# Fitting a nanobody to a cyclophilin-like domain

How does a binder grip a surface that is largely comfortable in water? This site, on a cyclophilin TM1367-like domain-containing protein from unclassified Candidatus Bathyarchaeota, mixes glutamates, an asparagine and exposed backbone with nonpolar valines. Polar groups that lose their water need new partners, while nonpolar ones need a matching shape. All structures and binding outcomes here come from computation rather than measurement.

Target sequence: MSLSRFKVLFEFENGVKVYGELSKIYAPNTVNKLINRLPLDGRVESKDGWLYFIIDHRLSPEKPRRTCEPGWIAYWPLGKAICLFYRSVSLSSPVNRIGDLSSGFEVLAEIPSGTRVRVRTV

Starting nanobody: QVQLQESGGGLVQPGGSLRLSCAASGFTFSEKMMYWVRQAPEKGLEWVSTILSDGSQTYYADSVKGRFTVSRDNAKNTLYLQMNSLKPEDAAQYYCAKGNPRGGSLKDLYRGQGTQVTVSS

In silico complex, binder last:
Amino acid sequence: MSLSRFKVLFEFENGVKVYGELSKIYAPNTVNKLINRLPLDGRVESKDGWLYFIIDHRLSPEKPRRTCEPGWIAYWPLGKAICLFYRSVSLSSPVNRIGDLSSGFEVLAEIPSGTRVRVRTV
Amino acid sequence: QVQLQESGGGLVQPGGSLRLSCAASGFTFSEKMMYWVRQAPEKGLEWVSTILSDGSQTYYADSVKGRFTVSRDNAKNTLYLQMNSLKPEDAAQYYCAKGNPRGGSLKDLYRGQGTQVTVSS
Repeated sequence: MSLSRFKVLFEFENGVKVYGELSKIYAPNTVNKLINRLPLDGRVESKDGWLYFIIDHRLSPEKPRRTCEPGWIAYWPLGKAICLFYRSVSLSSPVNRIGDLSSGFEVLAEIPSGTRVRVRTV
Repeated sequence: QVQLQESGGGLVQPGGSLRLSCAASGFTFSEKMMYWVRQAPEKGLEWVSTILSDGSQTYYADSVKGRFTVSRDNAKNTLYLQMNSLKPEDAAQYYCAKGNPRGGSLKDLYRGQGTQVTVSS
């Protein structure tokens, strides 16, 4: 029996930590491939309501969504990026929802672009 | 214009305590995450601590965790760092810092002039 959910931690170079959980219920192929690649590192690009960081591999669209909700963790095929949402956002290109952030993710609004981030299983 | 003025540094014996203050002006202090960073002679800038805009969450480098406490008083536009159980390796110029809207790297933070902490052997 393989695990379907995986606890993760996003660690930012300014010391901020945000927990979450990846879930195969949303995007099983995407989550399987990402879990095998963790830990992953990137630099934050901060946007209005969300942020992302580019990772070094491309994954295909999977149950793509353009309307994203607060607390989503997603993979962005066009941008090759992991995305974190702290408000509702409509995107011009779709993402694969892959998980949920834990409580306290509102801090993401204070993370500046260029901040290094690492995501790993815990 | 943004101004950060650190104070409270000095000479202290190993195991001693100091409390640093940082007076802030020229921006809405209560809306900004604030940082303490430090630099020892001939060394790079080291992140020490971060505190959220409302003070609800604090973060520390492993090297200072359990010994240092960051706090803020948003009514007084002041950031604090309580340093206990000081070690020789804590000796450094300490800087209060704020994020730059276009750069989140530690080297791009807006910093004050700093205050010197010396730990005598």

Numbering is sequential along each chain, and residues are the binder's unless marked as the target's. At the start, Y35 and T50 hydrogen-bond to target N14, and framework W47 rests against target N14 and G15. Each round modifies the running best, initially this design, and replacements are kept only where stated.

## Round 1: L52D/S105T

L52 in CDR2 lies against target V107, while S105 in CDR3 grazes target E13 and G114. Computed binding goes down sharply. No reliable pose emerges. A charge beside valine is plausibly costly, though the two replacements cannot be separated.

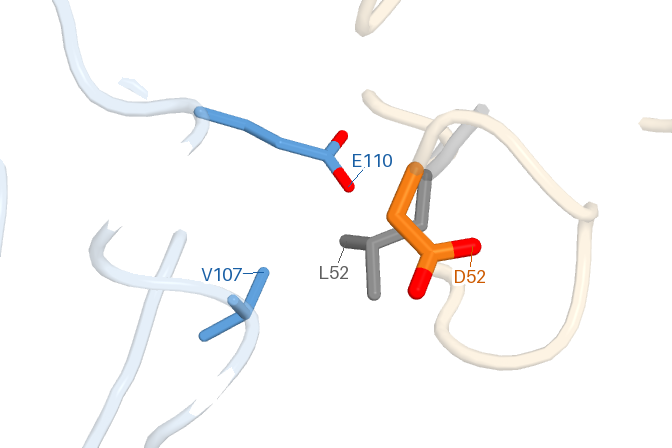
L52D near target V107 and E110, with the old side chain gray, the new one orange and target residues blue. Dashes in these pictures mark polar contacts in a single prediction; some don't hold up in repeat predictions, and the text doesn't count them.

## Round 2: N100P

N100 in CDR3 only brushes target P112. The variant is far inferior by the score and cannot be placed with confidence. So faint a contact hardly explains this; proline may instead distort the loop.

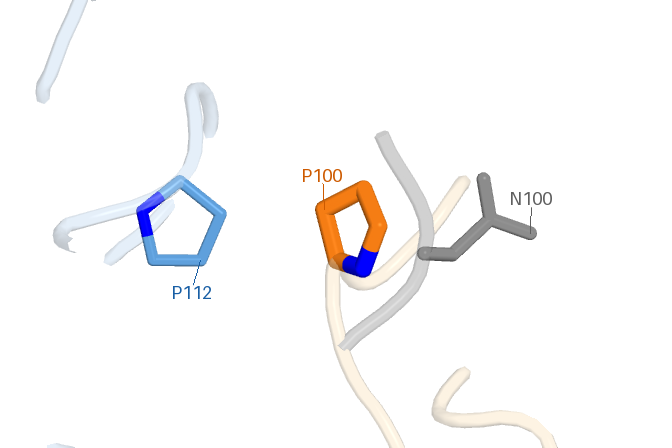
N100P beside target P112.

## Round 3: S53P/Y59K/L106I

In CDR2, S53 hydrogen-bonds to target E110 through backbone and side chain, and Y59 covers target G15 and V16. L106 in CDR3 skims target E13. Computed binding goes down steeply, leaving the pose uncertain. Proline lacks both serine's amide hydrogen and its hydroxyl, which makes it one suspect.

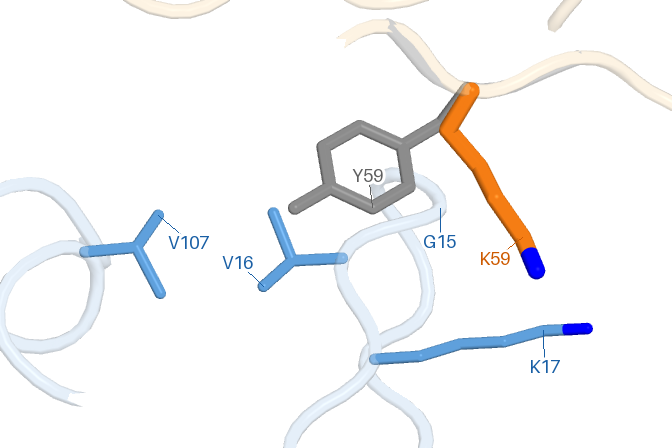
Y59K, overlaid on the earlier pose, near target G15, V16 and K17.

## Round 4: G104P/L106V

G104 in CDR3 shares a backbone hydrogen bond with target S113, and L106 lightly meets target E13. By the score, this pair is far inferior. New contacts are unresolved, but proline may forbid the backbone shape that glycine adopts.

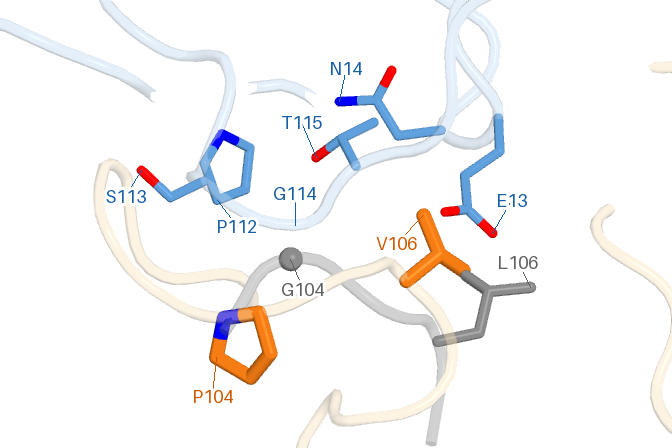
G104P/L106V near target E13, N14 and S113.

## Round 5: L52Y/L106V

L52 contacts target V107, with L106 at the fringe of target E13. Computed binding goes down heavily, and no convincing complex forms. Tyrosine may be too bulky here, although the valine could also contribute.

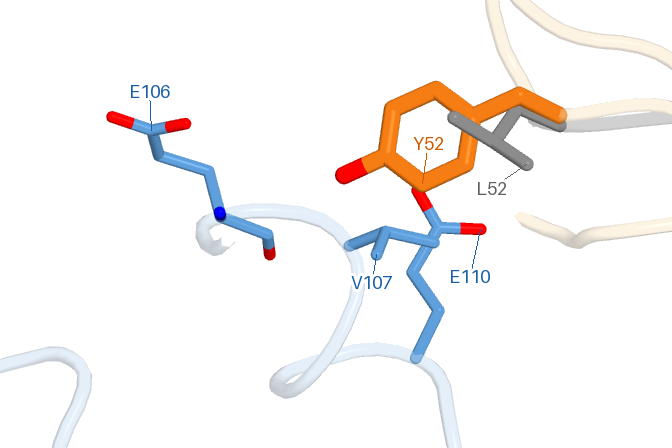
L52Y, overlaid on the earlier pose, near target E106, V107 and E110.

## Round 6: K32R/M33F/N100Q

In CDR1, K32 grazes target E110, while M33 presses against it and offers a backbone hydrogen bond. N100 brushes target P112. The result is far inferior by the score. Without a trustworthy pose, crowding by the rigid ring at 33 is only a guess.

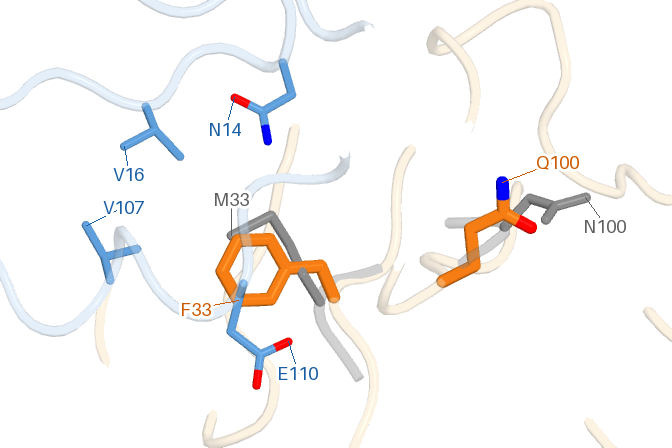
M33F/N100Q with target N14, V16, V107 and E110.

## Round 7: S53T

S53 donates hydrogen bonds to target E110. Computed binding goes down, and the pose becomes doubtful. Threonine retains the hydroxyl, so its extra methyl group probably disturbs the bonding geometry.

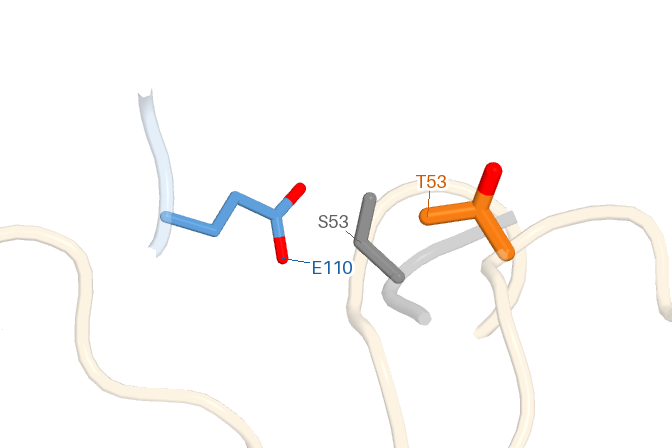
S53T beside target E110.

## Round 8: M33F/G104N

M33 engages target E110, and G104 bonds to the backbone of target S113. The score rates this variant far inferior. Its placement is unclear; either the ring's bulk or the loss of glycine's flexibility could be responsible.

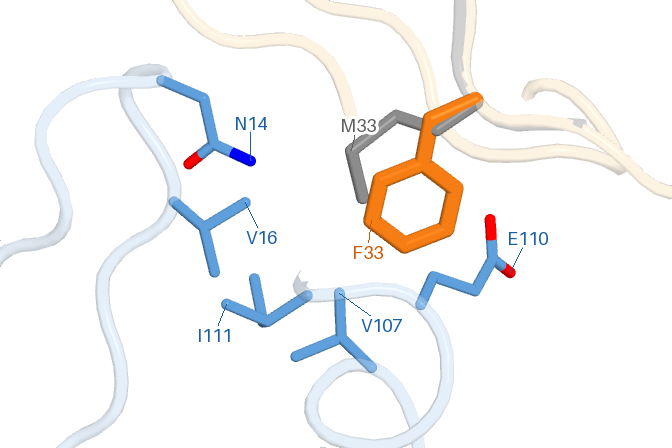
M33F, overlaid on the earlier pose, near target N14, V107 and E110.

## Round 9: M33L/Y59W/G104F

M33 meets target E110, Y59 covers target G15 and V16, and G104 bonds to target S113. Computed binding goes up greatly, and this becomes the running best.

L33 still lies against target E110, without the backbone bond. W59 extends its coverage to target K17 and V107 and hydrogen-bonds to that lysine's backbone. F104 trades the glycine's bond for packing against target E13, N14 and T115. Broader burial probably outweighs the lost bonds, but this round cannot apportion credit.

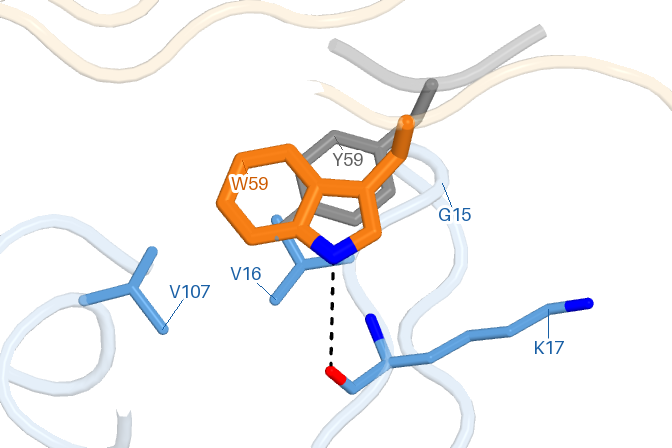
Y59W with target G15, V16, K17 and V107.

## Round 10: L33H

L33 rests against target E110. Histidine proves far inferior by the score and yields no dependable pose. As with the phenylalanine variants, a ring may fit poorly where an aliphatic chain is accepted.

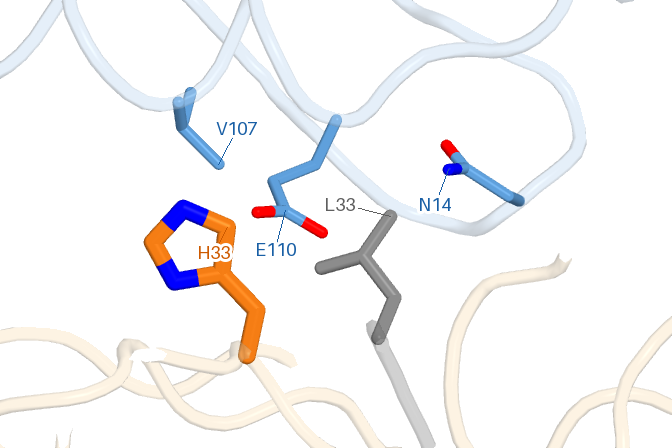
L33H near target N14, V107 and E110.

## Round 11: Q57Y/D108M

Q57 in CDR2 touches target G104 and hydrogen-bonds to its backbone, whereas D108 in CDR3 has no lasting contact. Computed binding goes up, so both replacements join the running best. Y57 lies across target G104, E106 and V107 and hydrogen-bonds to the glutamate. M108 finds no steady partner, making tyrosine the likelier, though unproven, contributor.

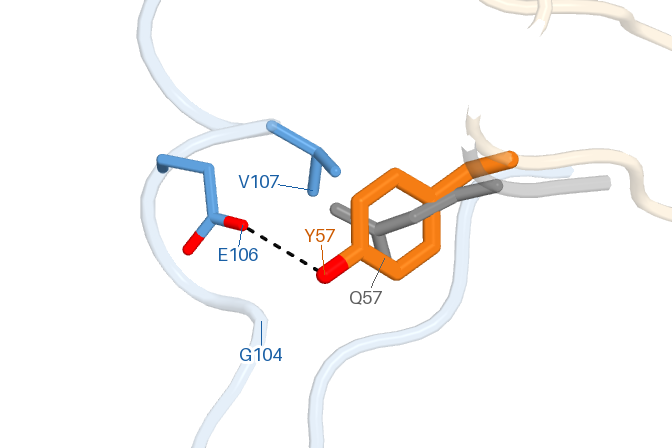
Q57Y with target G104, E106 and V107.

## Round 12: W59Y

W59 spans target G15, V16, K17 and V107. With tyrosine restored, computed binding goes down sharply. Y59 keeps the strand contacts but misses target V107 on the helix. This isolated replacement suggests that the larger indole matters because it bridges strand and helix.

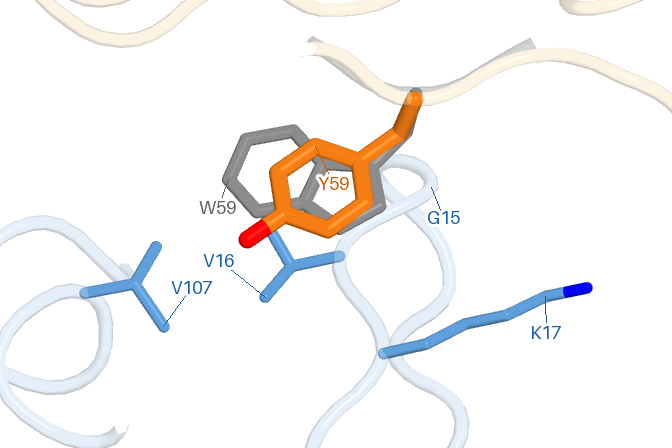
W59Y with target G15, V16, K17 and V107.

## Round 13: W59Y/F104N/M108E

W59 bridges strand and helix, F104 covers target E13, N14 and T115, and M108 has no regular contact. The combination is far inferior by the score, with no settled pose. Losing tryptophan could suffice, so the other effects remain unknown.

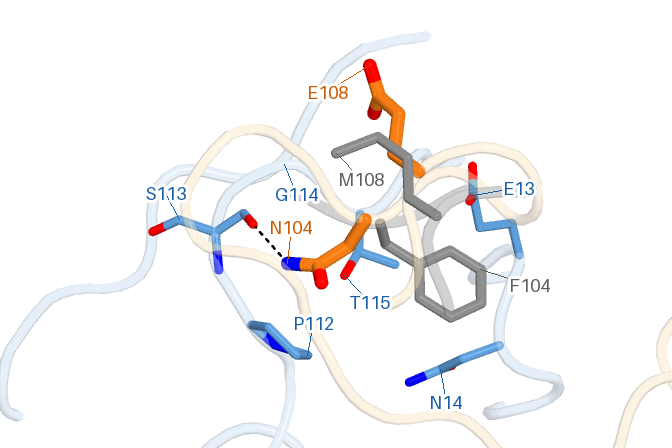
F104N/M108E with target E13, N14 and T115.

## Round 14: W59Y/N100Q/F104G

W59 reaches from target G15 to V107, F104 meets target E13, N14 and T115, and N100 now lacks a steady partner. Computed binding goes down markedly.

Y59 covers only target G15 and V16, and Q100 stays unengaged. Binder G104 regains its bond to target S113 and L106 gains a backbone bond to target E13, but Y57 loses its packing against target G104 and E106. The added hydrogen bonds apparently cannot repay the lost aromatic contact.

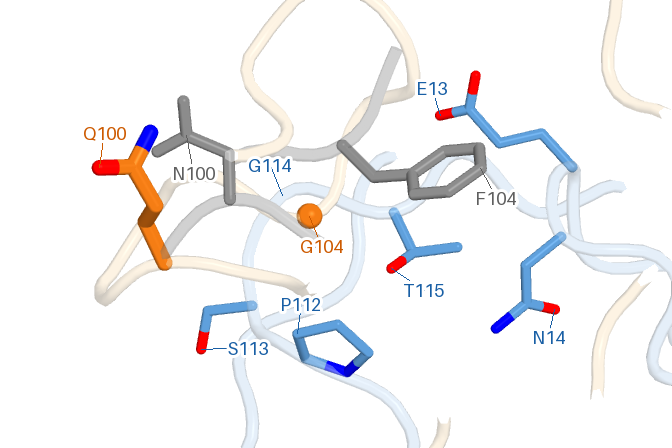
F104G/N100Q near target E13, N14, S113 and T115.

## Round 15: W59Y/F104G

W59 lies over the target's strand and V107, and F104 over target E13, N14 and T115. This double reversion is far inferior by the score and has no credible pose. Reduced aromatic surface is a likely cause, and the loss evidently does not require N100Q.

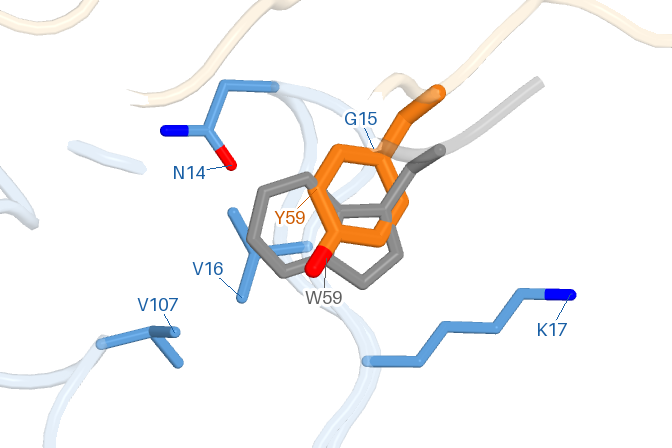
W59Y near target N14, G15, V16, K17 and V107.

## Round 16: L33F/W59Y

L33 touches target E110, and W59 touches target G15, V16, K17 and V107. Computed binding goes down a long way. The arrangement is undetermined, but a ring at 33 may compound the cost of removing tryptophan.

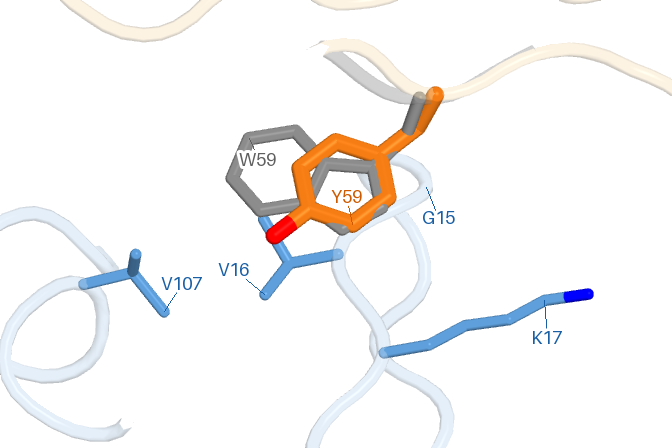
W59Y beside target G15, V16, K17 and V107.

## Round 17: Y35V/L52P/F104I

Y35 in CDR1 bonds to target N14, L52 contacts target V107 and E110, and F104 covers target E13, N14 and T115. By the score the variant is far inferior, and its pose is unreliable. Valine lacks the hydroxyl, proline may bend CDR2 and isoleucine has no flat face; any of these could matter.

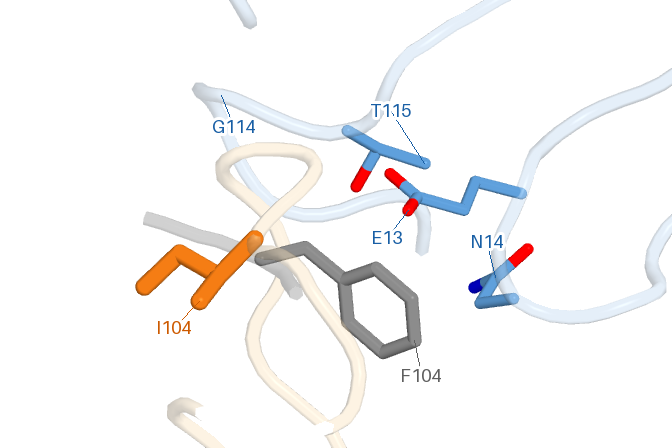
F104I, overlaid on the earlier pose, near target E13, N14 and T115.

## Round 18: K32G

K32 in CDR1 has no persistent target contact in the running best. Glycine is superior by the score and is kept. G32 merely grazes target E110, so contacts do not explain the gain; added backbone freedom is one possibility.

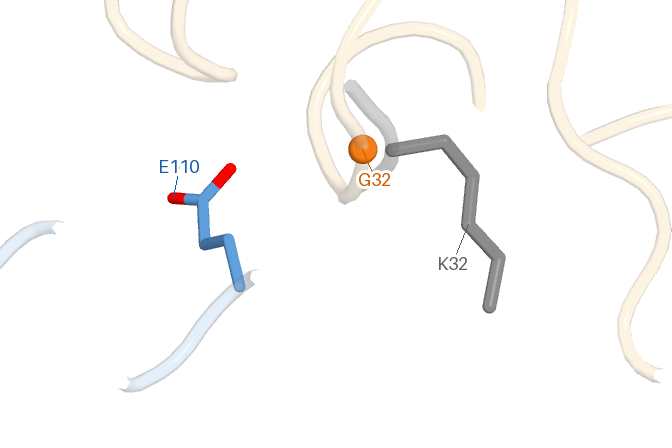
K32G beside target E110.

## The design with K32G/M33L/Q57Y/Y59W/G104F/D108M

The overall best combines rounds 9, 11 and 18. Its computed binding is far above that of the start, and its interface is predicted with confidence.

Final sequence: QVQLQESGGGLVQPGGSLRLSCAASGFTFSEGLMYWVRQAPEKGLEWVSTILSDGSYTWYADSVKGRFTVSRDNAKNTLYLQMNSLKPEDAAQYYCAKGNPRGFSLKMLYRGQGTQVTVSS

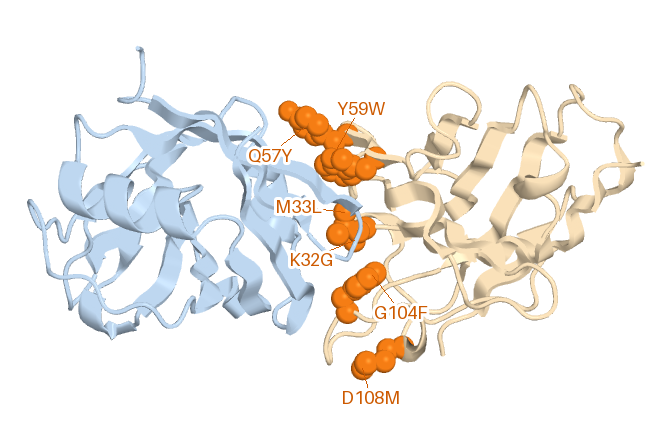
The whole final complex, with the target pale blue, the binder pale orange and side chains that differ from the start as orange spheres.

## What this target wants

The predictions favor broad aromatic contacts around retained polar anchors. Tryptophan at 59, joining the target's strand to its V107, has the clearest support. Tyrosine at 57 against target E106 and phenylalanine at 104 over target E13, N14 and T115 also appear favorable, though neither is tested alone.

The anchors are Y35 and T50, bonding to target N14, and S53, bonding to target E110, where even threonine is disfavored. Leucines at 33 and 52 supply aliphatic packing against the helix, and glycine is preferred to lysine at 32.

The predictions argue against rings at 33, smaller side chains at 59, and trading aromatic coverage for backbone hydrogen bonds. Every variant that replaces L52 or adds a loop proline also fares poorly, although only N100P is examined in isolation.